Mutations in a minibinder against an MI domain-containing protein

The target was an MI domain-containing protein from Mesangiospermae.

Target sequence, possibly one domain of the protein: MVSLWVTDSFERKDVDRESLAKLLVSLSKPQDSLLTQGQLIQGFESVLFSLEDTVTDAPRAAEFLGGIFAKVILADAISLKEIGRLIQHGGEEPGRLLVIGLASEVLGSTLDNIKTQKGDTVFNEIRLSFNLQLEDFQPPHPIKSRKLDAFL

Starting binder sequence: SLLKLAKDEKIAQKMLPVFKKEFKKVEKAIKAGKDSLAAQKLLGDFAYGIWAVENGQSAAVIAKATERIQKRLEKPNPKLEELLKEMKAVMNQ

Predicted complex (target, then binder):
């Protein structure tokens, strides 16, 4: 359900992805219980599991996923720390997203979106809560990703 | 057992130079203008194999990574095929 909605949104317009992100946030509110945090996390795990294959048909999927992650972080539905953990454990194999550079692209887009939408003060507050090292999301040499350069 | 782990580690260490050699071949081909989707995926696959061995990943992880390489290549690498069969034999004991 969540994974199908998110994956389908990668080939839609910006306004459709923004609407989906707002819907996910609204459905995950504690009072509504229509979408538990666990169900939201499971959906994102499924998206991250298939991300390498999804990028083949939707080259901007990692960028767009970062936009969705930023919305759920800014709405306090899931913390930046937990999103970082999901990215680290993503892919079909341990470390796969890290090594091929998709981990840095998703996290870089997440951070870019937070900073662009809320400015430096809010961004820095959220970054202080991040209990993971950004260096751990960079692919090992010789694979290169520049998505995290602005934040290191 | 510790003996199985030692055997798997020896096999993985023999795979490592093959992964590195093949990574450099694909990288050189891409730089020479043979940059295709298949080449990019192989580059990632060989980089993952290198990382998995150097990061001490399990035999199951390394064997699966090697199987992915062998399926993506037009012709399976004979050295990797031999080493993969060896690793699977140890894993199944």
């Amino acid at each position: 359900m969540v994974s199908l909605w998110v994956t389908d949104s990668f080939e839609r317009k910006d306004v459709d992805r923004e609407s989906l992100a707002k819907l996910l946030v609204s459905l995950s509110k504690p009072q509504d219980s229509l979408l538990t945090q666990g169900q939201l996390i499971q959906g994102f795990e499924s998206v991250l599991f298939s991300l390498e294959d999804t990028v083949t048909d939707a080259p901007r999927a990692a960028e767009f996923l970062g936009g969705i992650f930023a919305k759920v972080i800014l709405a306090d539905a899931i913390s930046l720390k937990e999103i970082g953990r999901l990215i680290q454990h993503g892919g079909e194999e341990p470390g796969r997203l890290l090594v091929i550079g998709l981990a840095s692209e998703v996290l870089g887009s997440t951070l870019d979106n937070i900073k662009t939408q809320k400015g430096d003060t809010v961004f820095n507050e959220i970054r202080l809560s991040f209990n993971l090292q950004l260096e751990d999301f960079q692919p090992p040499h010789p694979i290169k990703s520049r998505k995290l350069d602005a934040f290191l | 057992s510790l003996l199985k782990l030692a055997k798997d580690e020896k096999i993985a260490q023999k795979m490592l130079p093959v992964f590195k050699k093949e990574f450099k071949k694909v990288e050189k081909a891409i730089k020479a203008g043979k940059d295709s989707l298949a080449a990019q995926k192989l580059l990632g696959d060989f980089a993952y194999g290198i990382w998995a061995v150097e990061n001490g990943q399990s035999a199951a992880v390394i064997a699966k990574a090697t199987e992915r390489i062998q399926k993506r290549l037009e012709k399976p690498n004979p050295k990797l095929e031999e080493l993969l069969k060896e690793m699977k034999a140890v894993m199944n004991q």

All structures described here, and all gains, losses and neutral effects, were estimated by computation rather than measured.

1. G44K, in the binder's second helix, was expected to hurt severely. Gly44 had only grazed the target's Arg96 and Ile100, and with lysine there the binder could not be placed reliably. A long, positive side chain probably suited neither the available space nor the charge of Arg96. The starting sequence remained the working design.

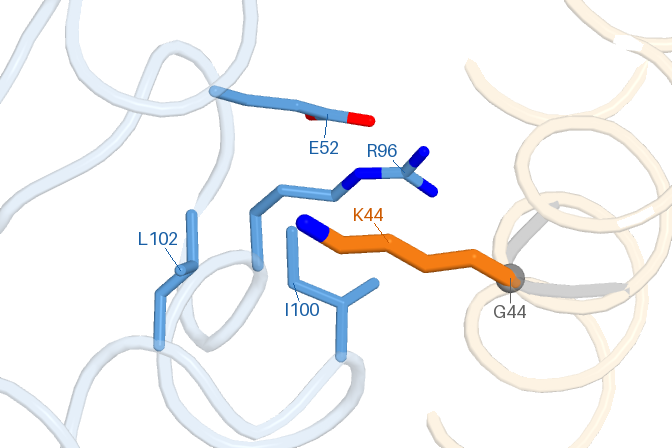
G44K laid onto the earlier pose, with the old residue in gray, the new one in orange and target Glu52, Arg96, Ile100 and Leu102 in blue. These views use one predicted model apiece and draw its polar contacts as dashes; only those that persist from model to model count as bonds in the text.

2. V61L, in the third helix, was expected to help, and this mutant became the working design. Valine had rested against the target's Pro94, whereas the longer leucine lay against Glu93. The binder's Lys64 gained a salt bridge to that glutamate, which may have outweighed the loss of packing between binder Tyr48 and Pro94.

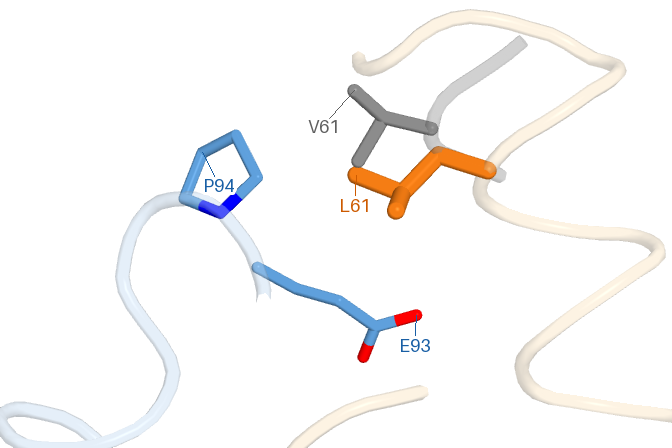
V61L beside target Glu93 and Pro94.

3. The second-helix mutation D45Q was expected to hurt greatly and was not kept. Asp45 had formed a salt bridge with the target's Arg96 while lying near the like-charged Glu52. Neutral glutamine left no dependable bound arrangement, suggesting that the attraction was worth more than relief from the repulsion.

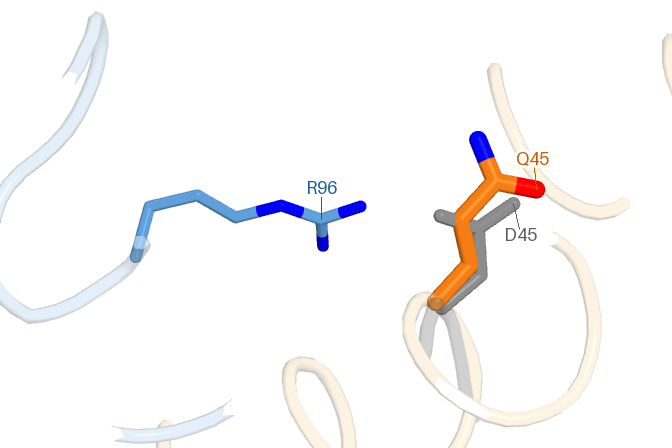
D45Q laid onto the earlier pose, with target Arg96.

4. L61F was expected to do considerable harm, so leucine stayed. The ring packed against the target's Pro94 instead of Glu93. Binder Trp51 lost its contacts with target Pro94 and Gly95, and binder Lys64 its packing on Glu93. The bulkier residue apparently disturbed the fit around this loop, and a new salt bridge from binder Lys41 to target Asp53 did not compensate.

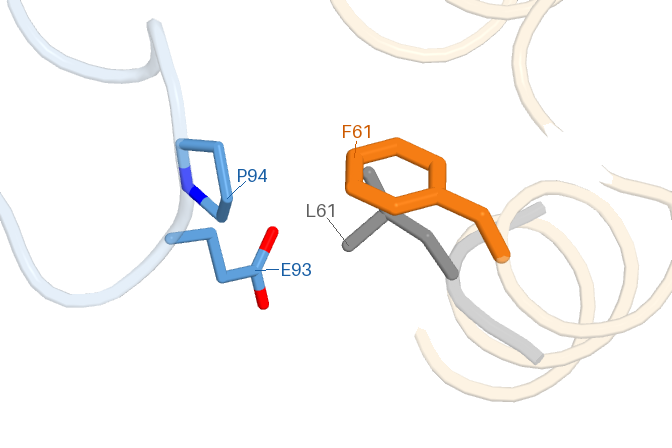
L61F beside target Glu93 and Pro94.

5. G44N was expected to help and joined V61L in the working design. Asparagine settled against the target's Ile100, which glycine had scarcely reached, and plausibly filled a small gap. Elsewhere, binder Arg72 no longer sat near the like charge of target Arg96, although binder Lys64 stopped packing against Glu93.

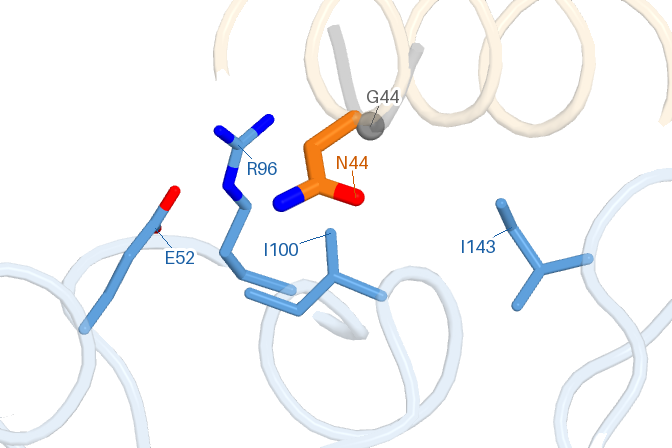
G44N among target Glu52, Arg96, Ile100 and Ile143.

6. L2K, in the first helix, was expected to make little difference. Neither leucine nor lysine kept up any contact with the target, which probably explained why an added charge was tolerated. The working design retained Leu2.

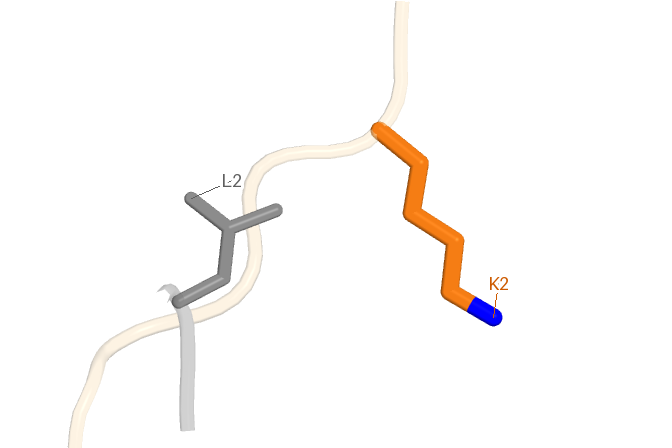
L2K with the old binder laid onto the new pose and no target residue near enough to draw.

7. L61T was expected to hurt and was set aside. In the working design, Leu61 now touched both Glu93 and Pro94 of the target, but the shorter, more polar threonine only brushed Pro94. Binder Lys64 lost its salt bridge to Glu93, and binder Phe23 and Ile50 lost contacts with target Ile143 and Pro142, respectively. Gains elsewhere, including a salt bridge from binder Arg68 to target Glu92, seemed insufficient to offset these losses.

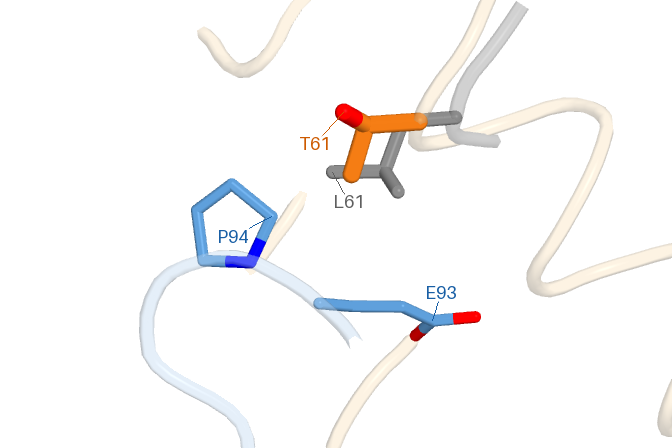
L61T beside target Glu93 and Pro94.

8. Severe harm was expected from W51D, in the second helix, and tryptophan was retained. Its broad ring had covered the target's Pro94, Gly95 and Val99, while the aspartate mutant yielded no trustworthy complex. A small, charged group was presumably a poor partner for this largely nonpolar patch.

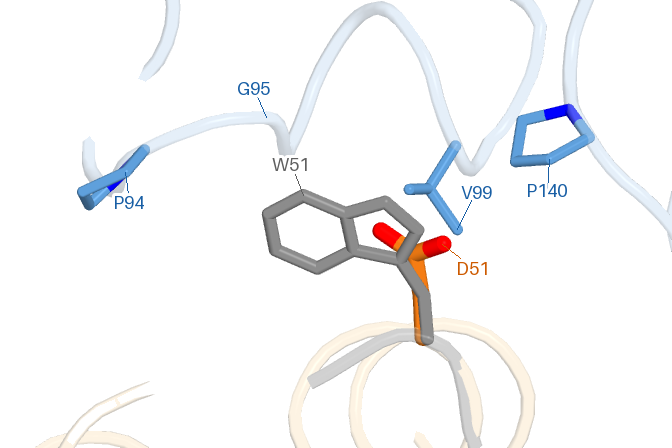
W51D laid onto the earlier pose, with target Pro94, Gly95, Val99 and Pro140.

9. N44A was expected to hurt badly, leaving Asn44 in place. Alanine still packed against the target's Ile100, so that contact did not explain the difference. The losses lay elsewhere: binder Phe23 left target Ile143, and binder Ala47 and Ile50 left target Pro142. Asparagine may have helped seat the binder against this second part of the site.

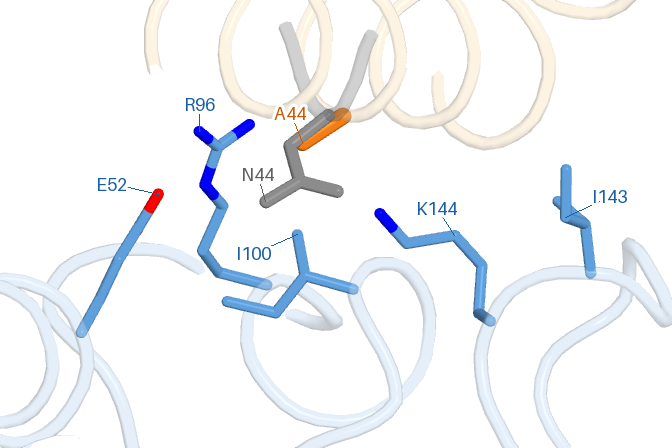
N44A among target Glu52, Arg96, Ile100, Ile143 and Lys144.

10. Y48D, in the second helix, was expected to hurt greatly and was discarded. Tyr48 had lain against the target's Glu93, Arg96 and Val99 and hydrogen-bonded to the backbone of Pro94. With aspartate, the binder's position became uncertain. Even with a positive arginine nearby, a short acid apparently could not replace the ring's surface and reach.

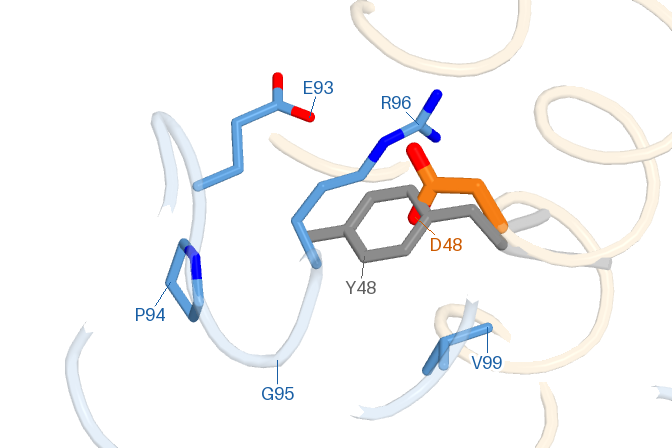
Y48D laid onto the earlier pose, with target Glu93, Pro94, Gly95, Arg96 and Val99.

11. L43H, in the second helix, was expected to help and was carried into the working design. Leucine had made only glancing contact with the target's Ile143, whereas histidine both packed against Lys144 and hydrogen-bonded to it. Binder Asn44 gained a hydrogen bond to the same lysine, and binder Tyr48 regained its packing on target Pro94. Binder Phe23 exchanged target Pro142 and Ile143 for His141, and binder Ala47 also left Pro142. The polar contacts around Lys144 were a likely source of the benefit.

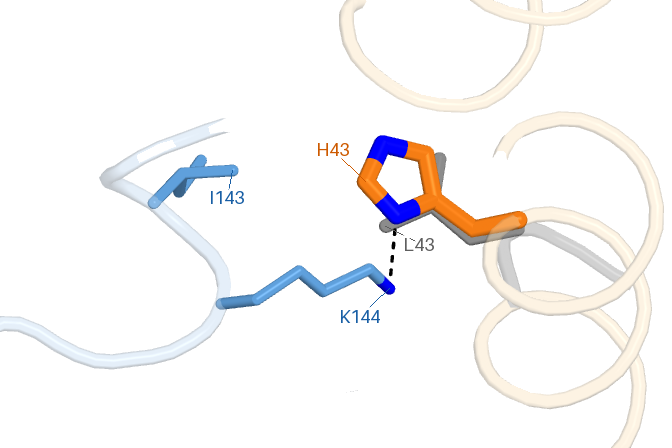
L43H beside target Ile143 and Lys144.

12. L61F, now in a binder carrying His43 and Asn44, was expected to hurt, though less sharply than before. Phenylalanine kept leucine's contact with target Pro94 but not with Glu93, and binder Tyr48 lost its packing on Pro94. Once more the ring seemed to occupy the loop at the expense of an aromatic neighbour. Leu61 stayed.

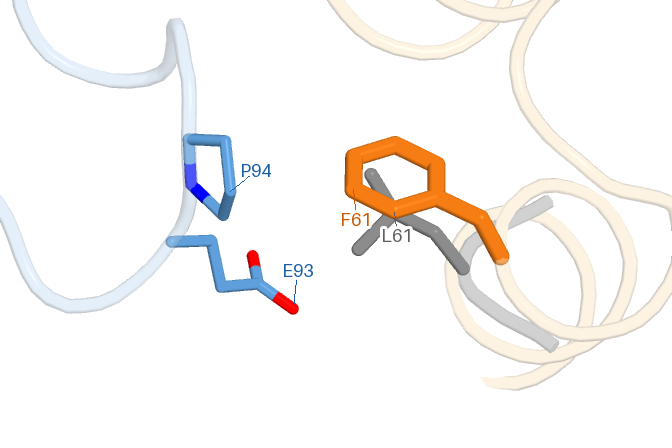
L61F with target Glu93 and Pro94.

13. N44W was expected to do serious harm and was not adopted. Tryptophan touched the target's Glu52, Ile100 and Lys144, but the hydrogen bond to Lys144 disappeared, as did the packing of binder Tyr48 on target Pro94. The wider contact probably came at the cost of polar pairing and a well-seated helix.

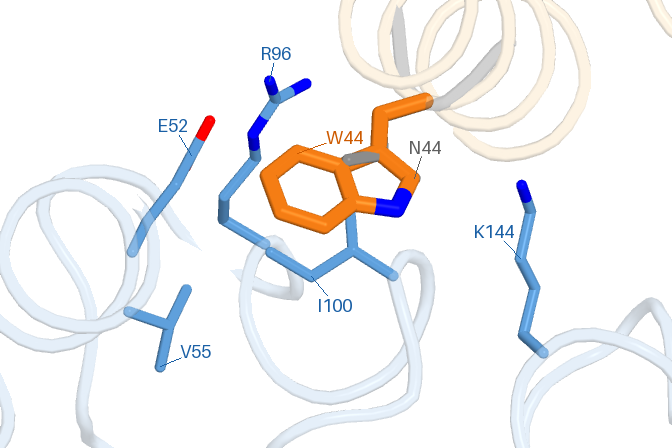
N44W among target Glu52, Val55, Arg96, Ile100 and Lys144.

14. D45L was expected to hurt severely, so aspartate remained. Leucine could not reproduce the salt bridge to the target's Arg96, and no reliable docking emerged. Since a polar and a nonpolar replacement had both fared this way, the negative charge appeared to be what mattered.

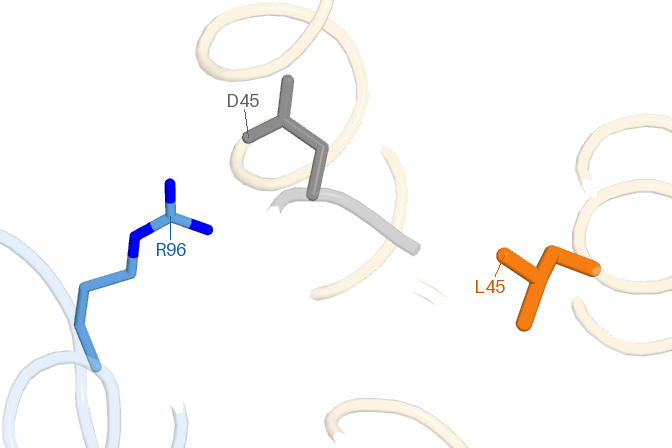
D45L laid onto the earlier pose, with target Arg96.

15. With Y48H, the expected harm was large, and the working design kept tyrosine. Histidine preserved the hydrogen bond to the target's Pro94 backbone and the contacts with Arg96 and Val99, but no longer packed against Glu93, Pro94 or Gly95. The hydrogen bond thus seemed insufficient without the larger ring's coverage of the loop.

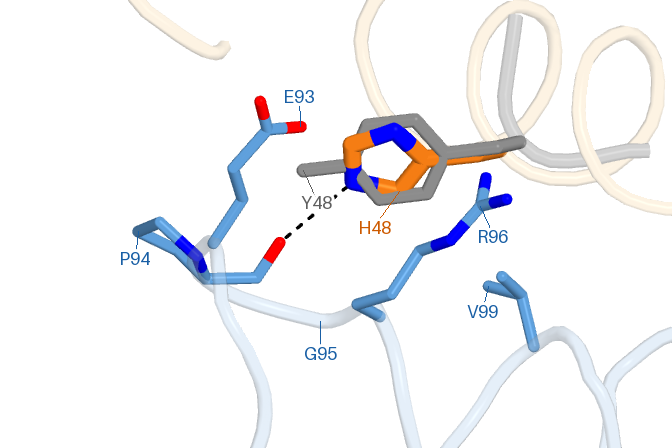
Y48H among target Glu93, Pro94, Gly95, Arg96 and Val99.

16. N44D was expected neither to help nor to hurt appreciably, and Asn44 was kept. Aspartate, similar in shape, still lay against the target's Ile100 and replaced the hydrogen bond to Lys144 with a salt bridge. It also brought a negative charge near target Glu52, so attraction and repulsion may have roughly cancelled.

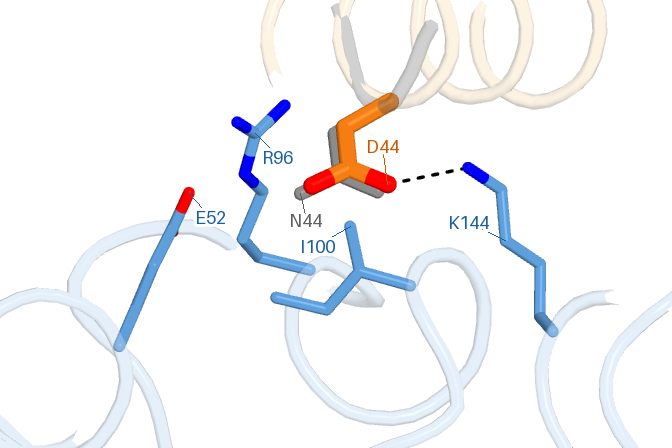
N44D among target Glu52, Arg96, Ile100 and Lys144.

17. W51H was expected to hurt greatly and was not retained. Histidine reached the target's Val99 but lost tryptophan's contacts with Pro94 and Gly95. Together with W51D, this suggested that the patch called for a broad, mostly nonpolar surface that a small polar ring could not supply.

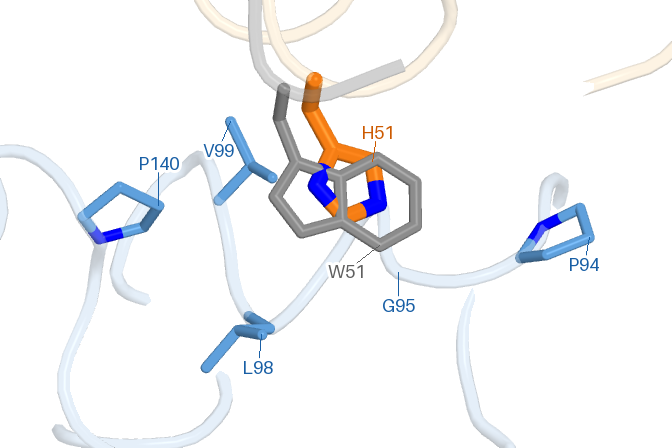
W51H among target Pro94, Gly95, Leu98, Val99 and Pro140.

The best design overall was mutant 11, which combined L43H, G44N and V61L. It was predicted to be far better than the starting binder, and its interface was modelled with confidence.

Final binder sequence: SLLKLAKDEKIAQKMLPVFKKEFKKVEKAIKAGKDSLAAQKLHNDFAYGIWAVENGQSAALIAKATERIQKRLEKPNPKLEELLKEMKAVMNQ

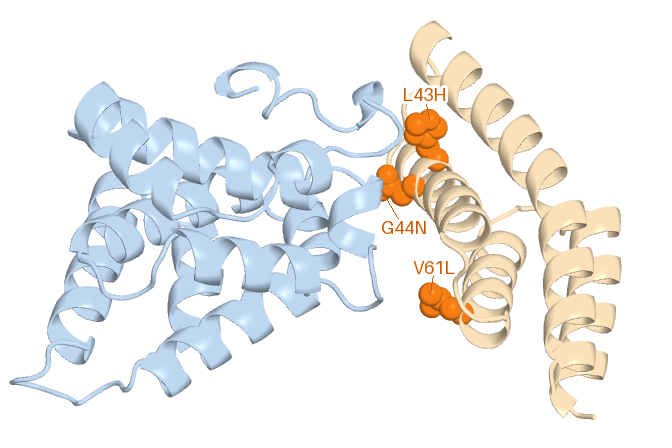
The whole final complex, with the target in pale blue, the binder in pale orange and the mutated side chains His43, Asn44 and Leu61 as orange spheres.

The predictions favored a binder that covered the target's Glu93 to Gly95 loop and the adjoining Arg96 and Val99 with two large aromatic residues, Tyr48 and Trp51, while pairing Asp45 with Arg96. From the third helix, binder Lys64 and Arg68 formed salt bridges with target Glu93, although neither was tested by mutation. Binder position 61 did best with leucine, which reached the loop with less apparent disruption than phenylalanine and outperformed the shorter valine and threonine.

Near the target's Ile100 and Lys144, the predictions favored polar side chains of modest size that could both pack and hydrogen-bond: histidine at binder position 43, and asparagine or, about equally, aspartate at 44. They argued against glycine, alanine, lysine or tryptophan at 44, against removing the negative charge at 45, and against shrinking the aromatic residues at 48 and 51, even to histidine.